Client: Which surface of the target does this antibody cover?

Consultant: The Fv covers a strand of Phosphatases II from Agaricomycetes, along with neighboring helices and loops. The structures and effects I describe are all computed predictions, not measurements.

Client: Here is the target: MPPSFNSHAAPSPASPSWRAPHSGVPLSVASTAQPPTEVVPNLFIGDLGAAENPKTLIQLGITHVLSAMCGRVLLPPNMSLAQLQLPLQDSPFAELAEYLPTSTHFLSDALHDPKARVLVHCAQGISRSSSVVCAYLIAKYGWTPDQAMRFLKSKYALADPNPGFVMQLGEYARSLEKSR

And the starting antibody: VH: QVQLVESGGGVVRPGRSLRLSCAASGFTFIFTSMNWVRQAPGKGLEWVAYIKYDGSEKYYRDSVKGRFTISRDDSKNTLYLQMNSLRTEDTAVYYCARRIPNIIIINGVGQSYDVWGLGTTVTVSS VL: DIVMTQSPLSLSVTPGEPASISCRSSQSLLDSFGLNYLDWYLQKPGHSPQLLIYLASNRASGVPDRFSGSGSGTEYTLKISRVEAEDVGVYYCMQRKQIPYTFGQGTKLEIK

Predicted starting complex, target first:
Amino acid sequence: MPPSFNSHAAPSPASPSWRAPHSGVPLSVASTAQPPTEVVPNLFIGDLGAAENPKTLIQLGITHVLSAMCGRVLLPPNMSLAQLQLPLQDSPFAELAEYLPTSTHFLSDALHDPKARVLVHCAQGISRSSSVVCAYLIAKYGWTPDQAMRFLKSKYALADPNPGFVMQLGEYARSLEKSR
Amino acid sequence: QVQLVESGGGVVRPGRSLRLSCAASGFTFIFTSMNWVRQAPGKGLEWVAYIKYDGSEKYYRDSVKGRFTISRDDSKNTLYLQMNSLRTEDTAVYYCARRIPNIIIINGVGQSYDVWGLGTTVTVSS
Amino acid sequence: DIVMTQSPLSLSVTPGEPASISCRSSQSLLDSFGLNYLDWYLQKPGHSPQLLIYLASNRASGVPDRFSGSGSGTEYTLKISRVEAEDVGVYYCMQRKQIPYTFGQGTKLEIK
């Protein structure tokens, strides 16, 4: 593998069908069935369907979007949304940790403005977006990864970072303890 | 404030060794991949070596392979370049630099993760 | 190795006028995720390099909006809409698509 500034995770098909909502319903069809969830004031978590739905973004007053996924995200062009995109695959081998200082800074900086409302999403709103939100909660509140994940799951039951991301959240939390 | 400070440069004869250090502060060093870049007098920039943030991958330009070793000590927030068997063509100012994350920002304030040190001069002359 | 070729190698510009610097790579810098691994740096006289543009078109923090980058694949352009005195120095493009990372030869910008 040629080394680069780019970290390329091994190709990662998401667990095929492990999270199919119910028998016979494709996950992509179900991705628009759940509105974004407010995790803490002004911070929302959701899926790609929500991020690409202008009605949803307007109703929630979204001003900032963090997209934790590869590929095109079709944000409504007339909303002037600020966007950060992390080209992150949902794979235990994907290099989540190197993005976390950047994603946490983006969220912290945005949420200092009381008029800002931020949506964090990935394709399905299960692993990548949840990992990014957990990292923010760890940094903001000084929580352990377990505390942040329990809190997030209590607000958003779909949250389920993959095992490699859980491990990298632990590394991130330890790095914050040393810099405090 | 984000800061990189190189040290360890000097004047040496060919065949000798030097160890460069790069002290880092103001950012999360343990999640930051790092580069060494050099510039010979009156010449352009030349990449020398790369180390991944977790130390698992190290890469070198061909002309220094086997002679130079990049390393990091995360407990001291310090990047190193061990330079053995120095040659006159290694004469340059050596910079350490952070790797820039692969991110896309639209309609937002850009985050500068680009930090270069001031450089340390290595002169190899007989 | 990916060869980076800058043009022109020297540029003399009247203050307030535009400037354009091109950079061509011997291989595509575009990946399968749509990212172009091309950065632009400015080295002012007596200083270390500073980042201007990363991933072809993203302006680094603190860089004036008169600087812009464009291009994809093998052809990239840095534009300065109105050159000012503080823009003097040597401009480098760099690819970080693959090891070894390589720089262009540099473009020296001077005020006329």

Numbering runs sequentially along each chain, not by an antibody scheme. What does heavy R99->L do?

Consultant: Predicted binding is weaker than for the parent sequence, meaning the best design so far. Heavy R99, in CDR-H3, forms a salt bridge with target E98. Leucine has no charge to offer, which probably explains the loss, though this candidate cannot be placed reliably.

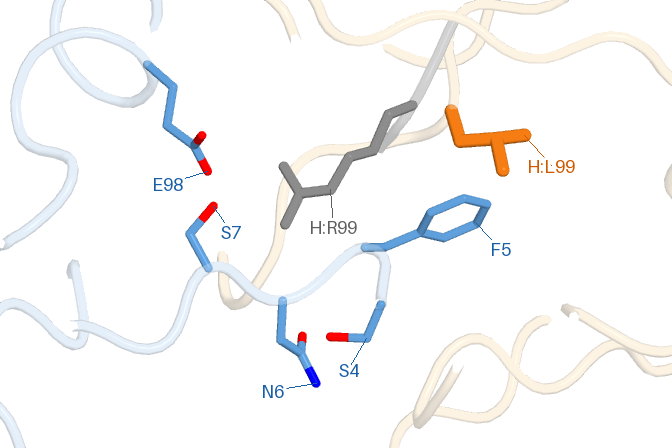
Heavy R99->L is overlaid on the parent's pose near target E98, with the old side chain gray, the new one orange and target residues blue. Each close-up shows one of several predicted models, with close polar atoms joined by dashes; the text counts only contacts that most of the models share.

Client: And heavy R99->P with light Y37->F?

Consultant: Again predicted binding is weaker, and the pose uncertain. Proline also forfeits the salt bridge and may distort the loop. Light Y37, in CDR-L1, has no consistent target contact, but its change could still contribute.

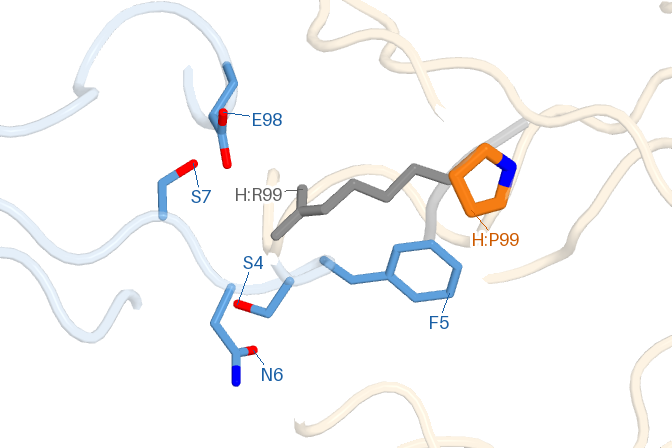
Heavy R99->P is overlaid on the parent's pose near target E98.

Client: What about light F33->N?

Consultant: Predicted binding is stronger, so this becomes the parent sequence. The CDR-L1 phenylalanine rests against target C70 and Q89, while asparagine keeps only C70. A smaller, polar side chain may suit these loops, although the contacts alone don't explain the gain.

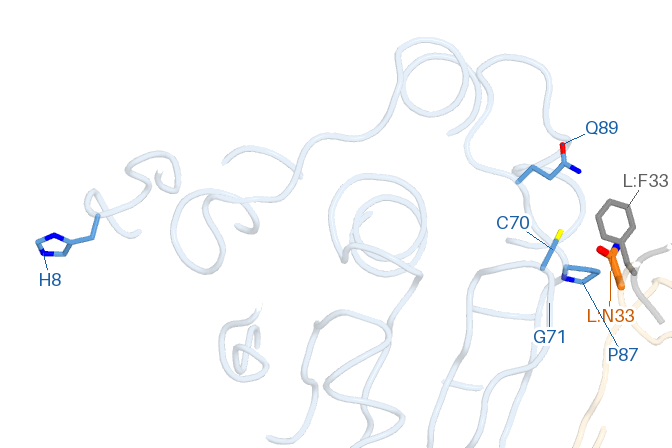
Light F33->N is shown with target C70 and Q89.

Client: How does heavy N102->S with light N33->Y fare?

Consultant: This candidate has much weaker predicted binding and no dependable pose. In the parent, heavy N102 in CDR-H3 grazes target Q85, P87 and Y99, and light N33 meets target C70. Restoring a ring there may undo the previous gain, but either change could be responsible.

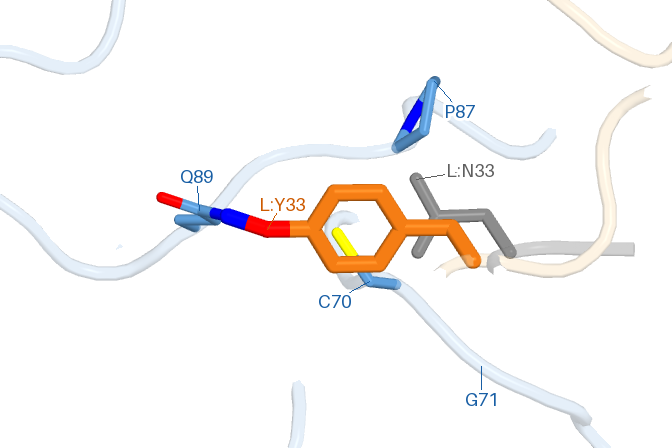
Light N33->Y appears beside target C70 and Q89.

Client: Heavy I103->L with heavy I104->G?

Consultant: Together they make predicted binding far weaker. In CDR-H3, heavy I103 nestles against target L84, L86 and T102, while heavy I104 hydrogen-bonds to target Q85, backbone to backbone. Leucine may fit differently and glycine may loosen that pairing, but the new arrangement is too uncertain to tell.

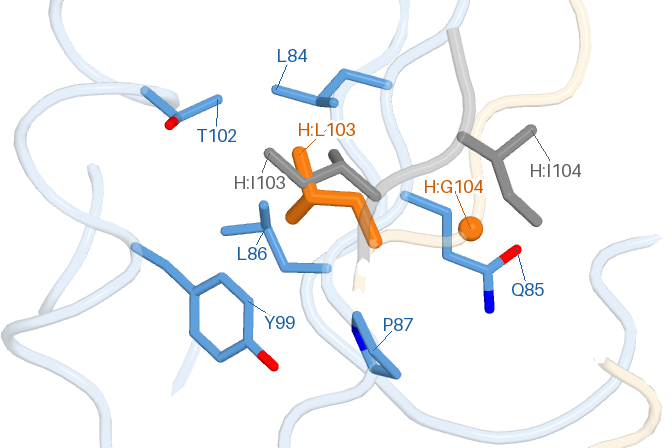
Heavy I103->L and I104->G are drawn with target L84, Q85, L86 and T102.

Client: What happens with light L35->I?

Consultant: Predicted binding is about the same, and the parent sequence stays. The pose shifts, yet both CDR-L1 side chains lie against target P87, suggesting that either hydrophobic shape serves.

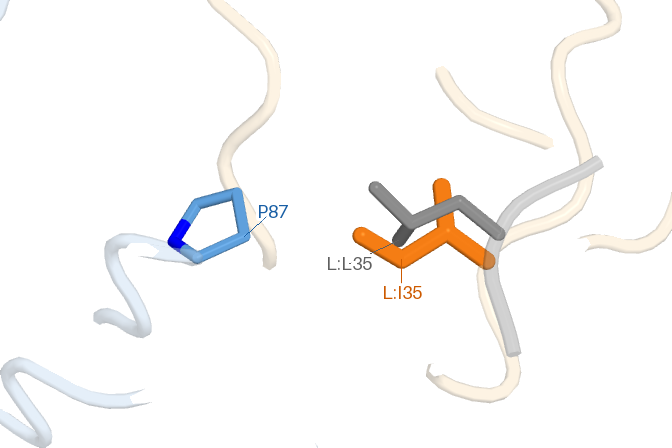
Light L35->I is shown beside target P87.

Client: And heavy I30->L with light L35->K?

Consultant: Much weaker binding is predicted, with no trustworthy placement. Heavy I30, in CDR-H1, only brushes target S175, whereas light L35 covers target P87. A charge may be unwelcome against that nonpolar ring, but the two effects cannot be separated.

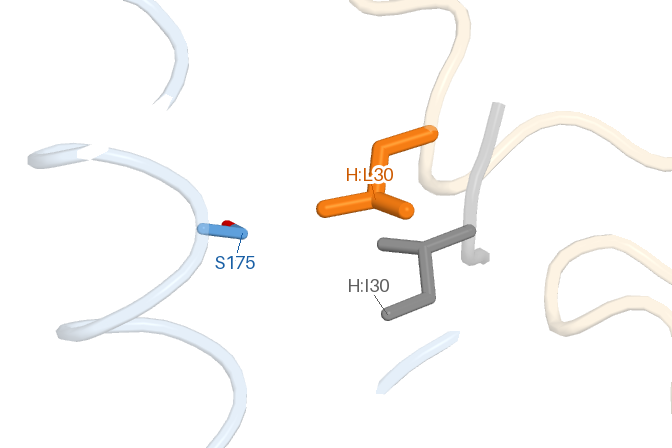
Heavy I30->L appears near target S175.

Client: What about heavy F31->Y with heavy N102->I?

Consultant: Predicted binding is far weaker here too. Heavy F31, in CDR-H1, sits among target A97, Y172 and S175, where an added hydroxyl might not fit. Isoleucine also replaces a polar group near target Q85. Without a reliable pose, both explanations are tentative.

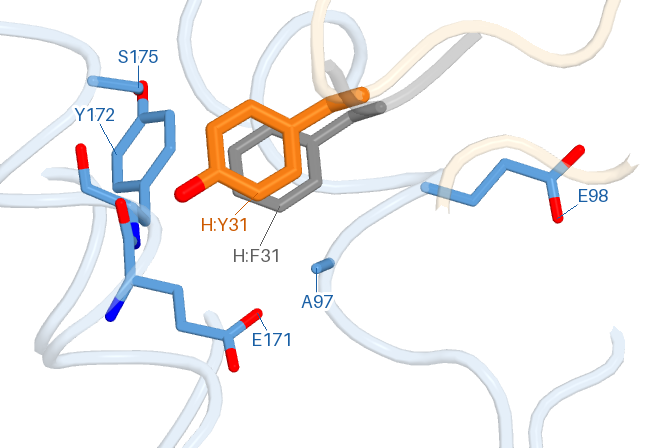
Heavy F31->Y is overlaid on the parent's pose near target A97, Y172 and S175.

Client: How about heavy P101->L with light I99->F?

Consultant: Predicted binding becomes much stronger, and both changes enter the parent sequence. In CDR-H3, heavy P101 has no persistent contact, but leucine reaches target E98 and Y99. Light position 99, in CDR-L3, makes no lasting contact with either side chain. The pose shifts, and light L35 leaves target P87. The new packing against the helix plausibly helps, though neither change is tested alone.

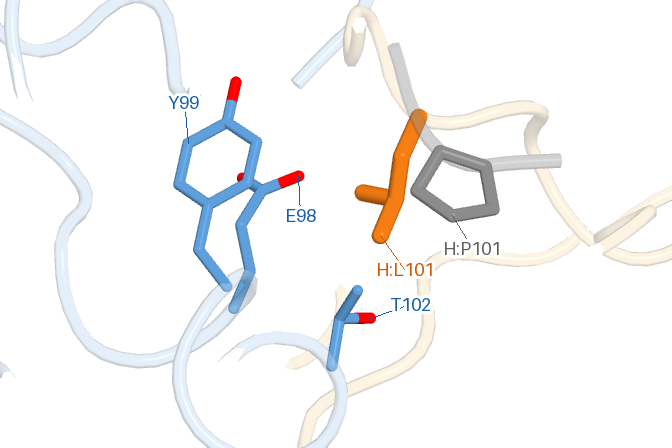
Heavy P101->L is shown with target E98, Y99 and T102.

Client: Heavy I106->T with heavy Q111->L?

Consultant: This pair gives stronger predicted binding, and both CDR-H3 changes carry forward. Threonine gives up packing against target Q83 but keeps the backbone hydrogen bond. Heavy Q111 only skims target T102, whereas leucine settles against target L84, T102 and F106, a largely hydrophobic patch that may suit it. Light N33 also gains a hydrogen bond to target Q89, and light L35 returns to target P87. The credit belongs to the pair.

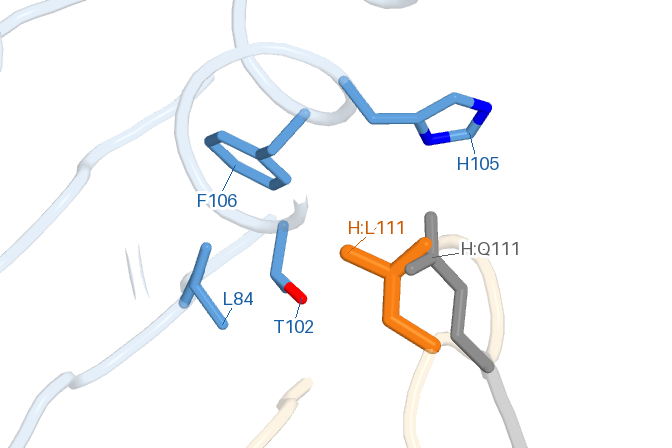
Heavy Q111->L is drawn with target L84, T102, H105 and F106.

Client: What do heavy K52->N and heavy T106->Y do?

Consultant: They leave predicted binding much weaker. Heavy K52, in CDR-H2, forms a salt bridge with target E95, which asparagine loses. Tyrosine keeps the backbone bond, lies against target Q83 and hydrogen-bonds to target Q85. However, heavy L111 loses target T102 and F106, and light N33 loses its bond to target Q89. The losses apparently outweigh the additions.

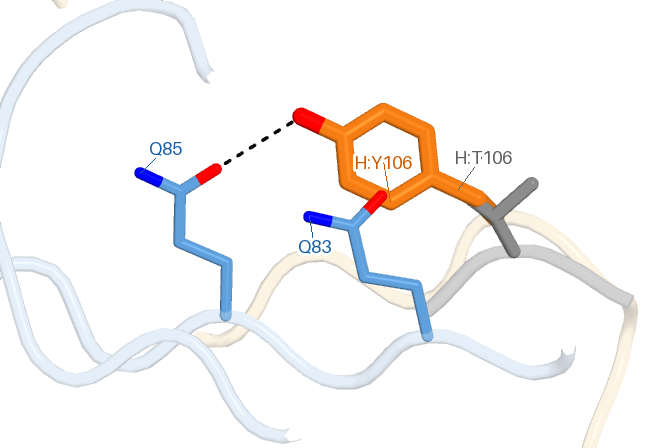
Heavy T106->Y appears with target Q83 and Q85.

Client: And heavy I103->T with heavy I105->S?

Consultant: Binding is predicted to be weaker. Threonine retains the contacts with target L84 and Y99. Nearby in CDR-H3, heavy I105 lightly touches target Q83 and L84, and serine brushes only Q83. Heavy L111 also loses target T102 and F106. Smaller, polar residues probably cover this hydrophobic patch less well.

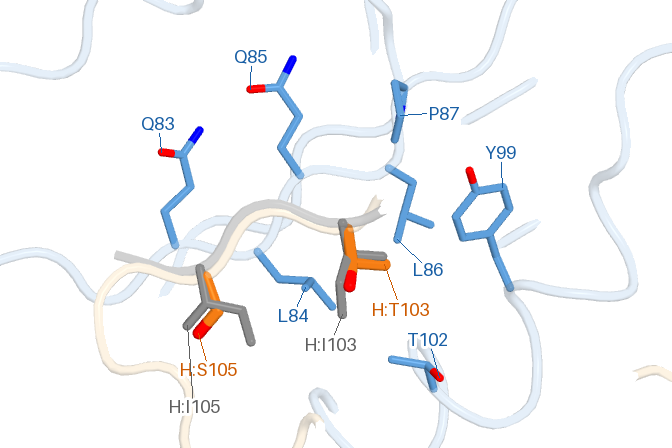
Heavy I103->T and I105->S are shown with target Q83, L84 and Y99.

Client: What about heavy T106->M with heavy L111->S?

Consultant: Predicted binding is essentially unchanged, so the parent sequence stands. Methionine preserves the backbone bond to target Q83, while serine trades leucine's packing for a faint touch on target T102. The contacts don't explain the tie: either the leucine is dispensable or methionine compensates.

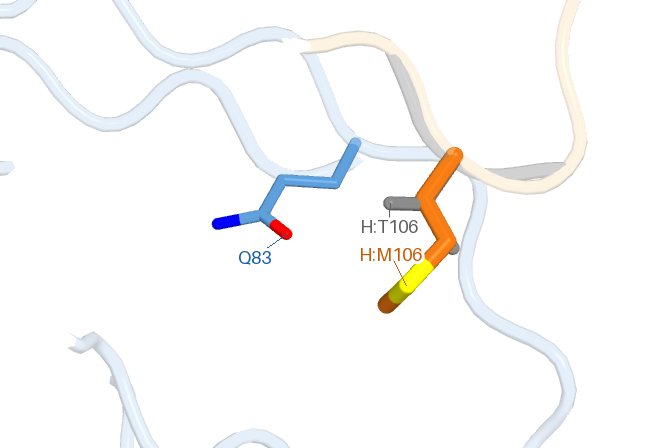
Heavy T106->M is drawn beside target Q83.

Client: Heavy R99->E with heavy N107->S?

Consultant: The prediction is weaker binding. Glutamate removes the salt bridge to target E98 and may repel it. Serine drops the hydrogen bond from heavy N107, in CDR-H3, to the backbone of target L81. Heavy F31, Y53 and L111 each lose some packing too, so the cost may be shared.

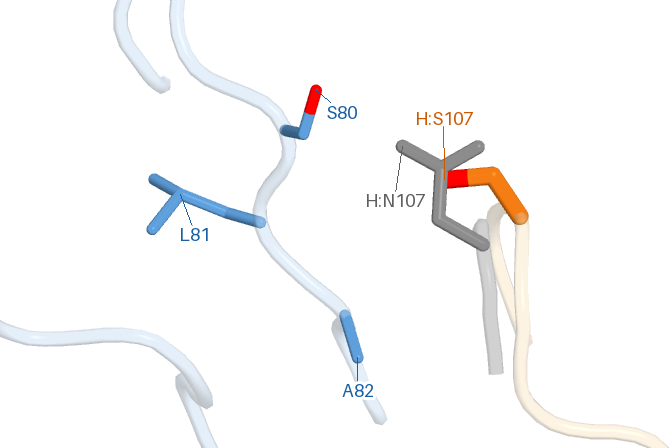
Heavy N107->S appears with target S80, L81 and A82.

Client: What does heavy T106->Y do alone?

Consultant: By itself it makes predicted binding weaker. The backbone bond to target Q83 remains and the ring adds packing there, but heavy L111 loses target T102, perhaps because the bulk displaces the loop. The larger drop when heavy K52->N accompanies it suggests that the lysine matters too.

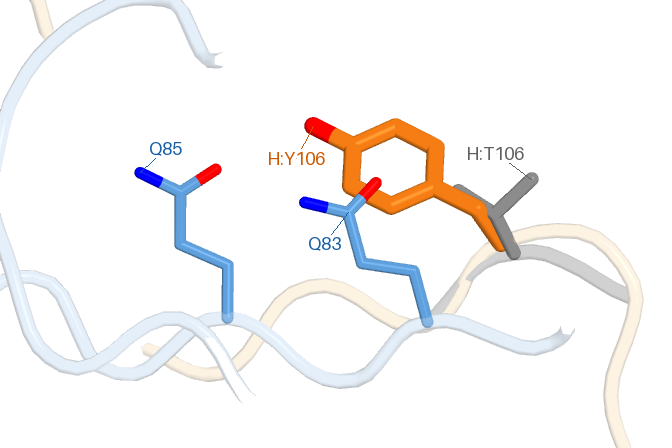
Heavy T106->Y is shown beside target Q83 and Q85.

Client: And heavy F31->R with light N33->M?

Consultant: Predicted binding is far weaker, with the pose unresolved. In the parent, heavy F31 fits among target A97, P101, E171, Y172 and S175, and light N33 touches target C70 and hydrogen-bonds to target Q89. Charged, flexible arginine probably replaces the ring poorly, and methionine lacks asparagine's amide. Either could account for the drop.

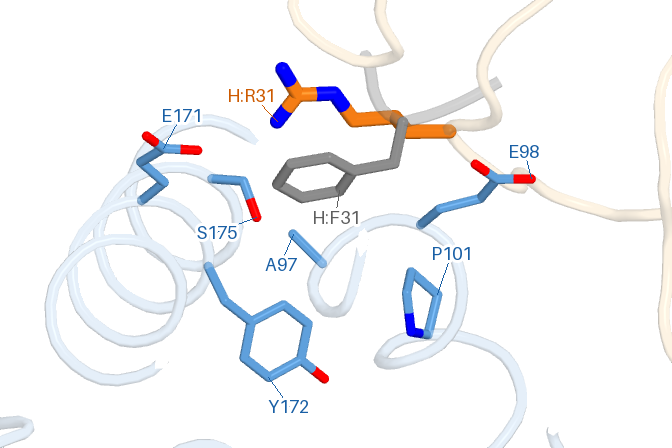
Heavy F31->R is drawn with target A97, P101, E171, Y172 and S175.

Client: Which candidate is best overall?

Consultant: The one carrying heavy P101->L, I106->T and Q111->L, plus light F33->N and I99->F. Its predicted binding is much stronger than the starting antibody's, and its interface is modelled with confidence.

Its sequence is: VH: QVQLVESGGGVVRPGRSLRLSCAASGFTFIFTSMNWVRQAPGKGLEWVAYIKYDGSEKYYRDSVKGRFTISRDDSKNTLYLQMNSLRTEDTAVYYCARRILNIIITNGVGLSYDVWGLGTTVTVSS VL: DIVMTQSPLSLSVTPGEPASISCRSSQSLLDSNGLNYLDWYLQKPGHSPQLLIYLASNRASGVPDRFSGSGSGTEYTLKISRVEAEDVGVYYCMQRKQFPYTFGQGTKLEIK

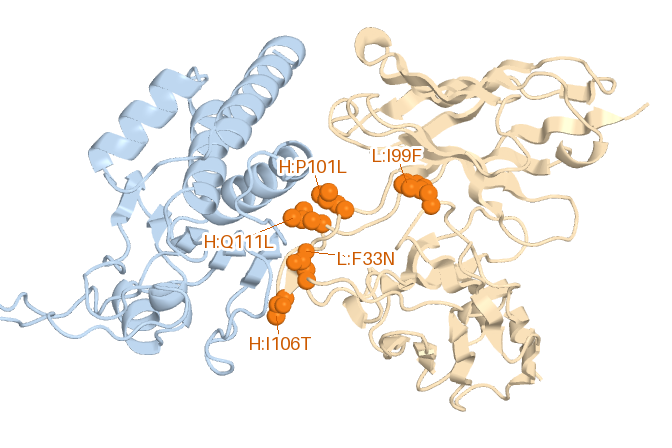
The whole final complex has the target pale blue, the binder pale orange and side chains that differ from the start as orange spheres.

Client: So what does this target want from a binder?

Consultant: The predictions favor a CDR-H3 that pairs with the target strand, with backbone bonds from heavy I104 and T106 to target Q85 and Q83, and heavy N107 reaching target L81. Beside it they favor hydrophobic residues at heavy 101 and 103, around target Y99 and L84, and less certainly at heavy 111. Positive heavy K52 and R99 complement target E95 and E98, while phenylalanine at heavy 31 lies against the helices. On the light chain, asparagine is preferred to phenylalanine at 33, and leucine or isoleucine serves at 35.

They disfavor losing heavy R99 or putting tyrosine at heavy 106. From paired changes only, they also caution against glycine or small polar residues across heavy 103 to 105, replacing heavy F31 or K52, and lysine at light 35.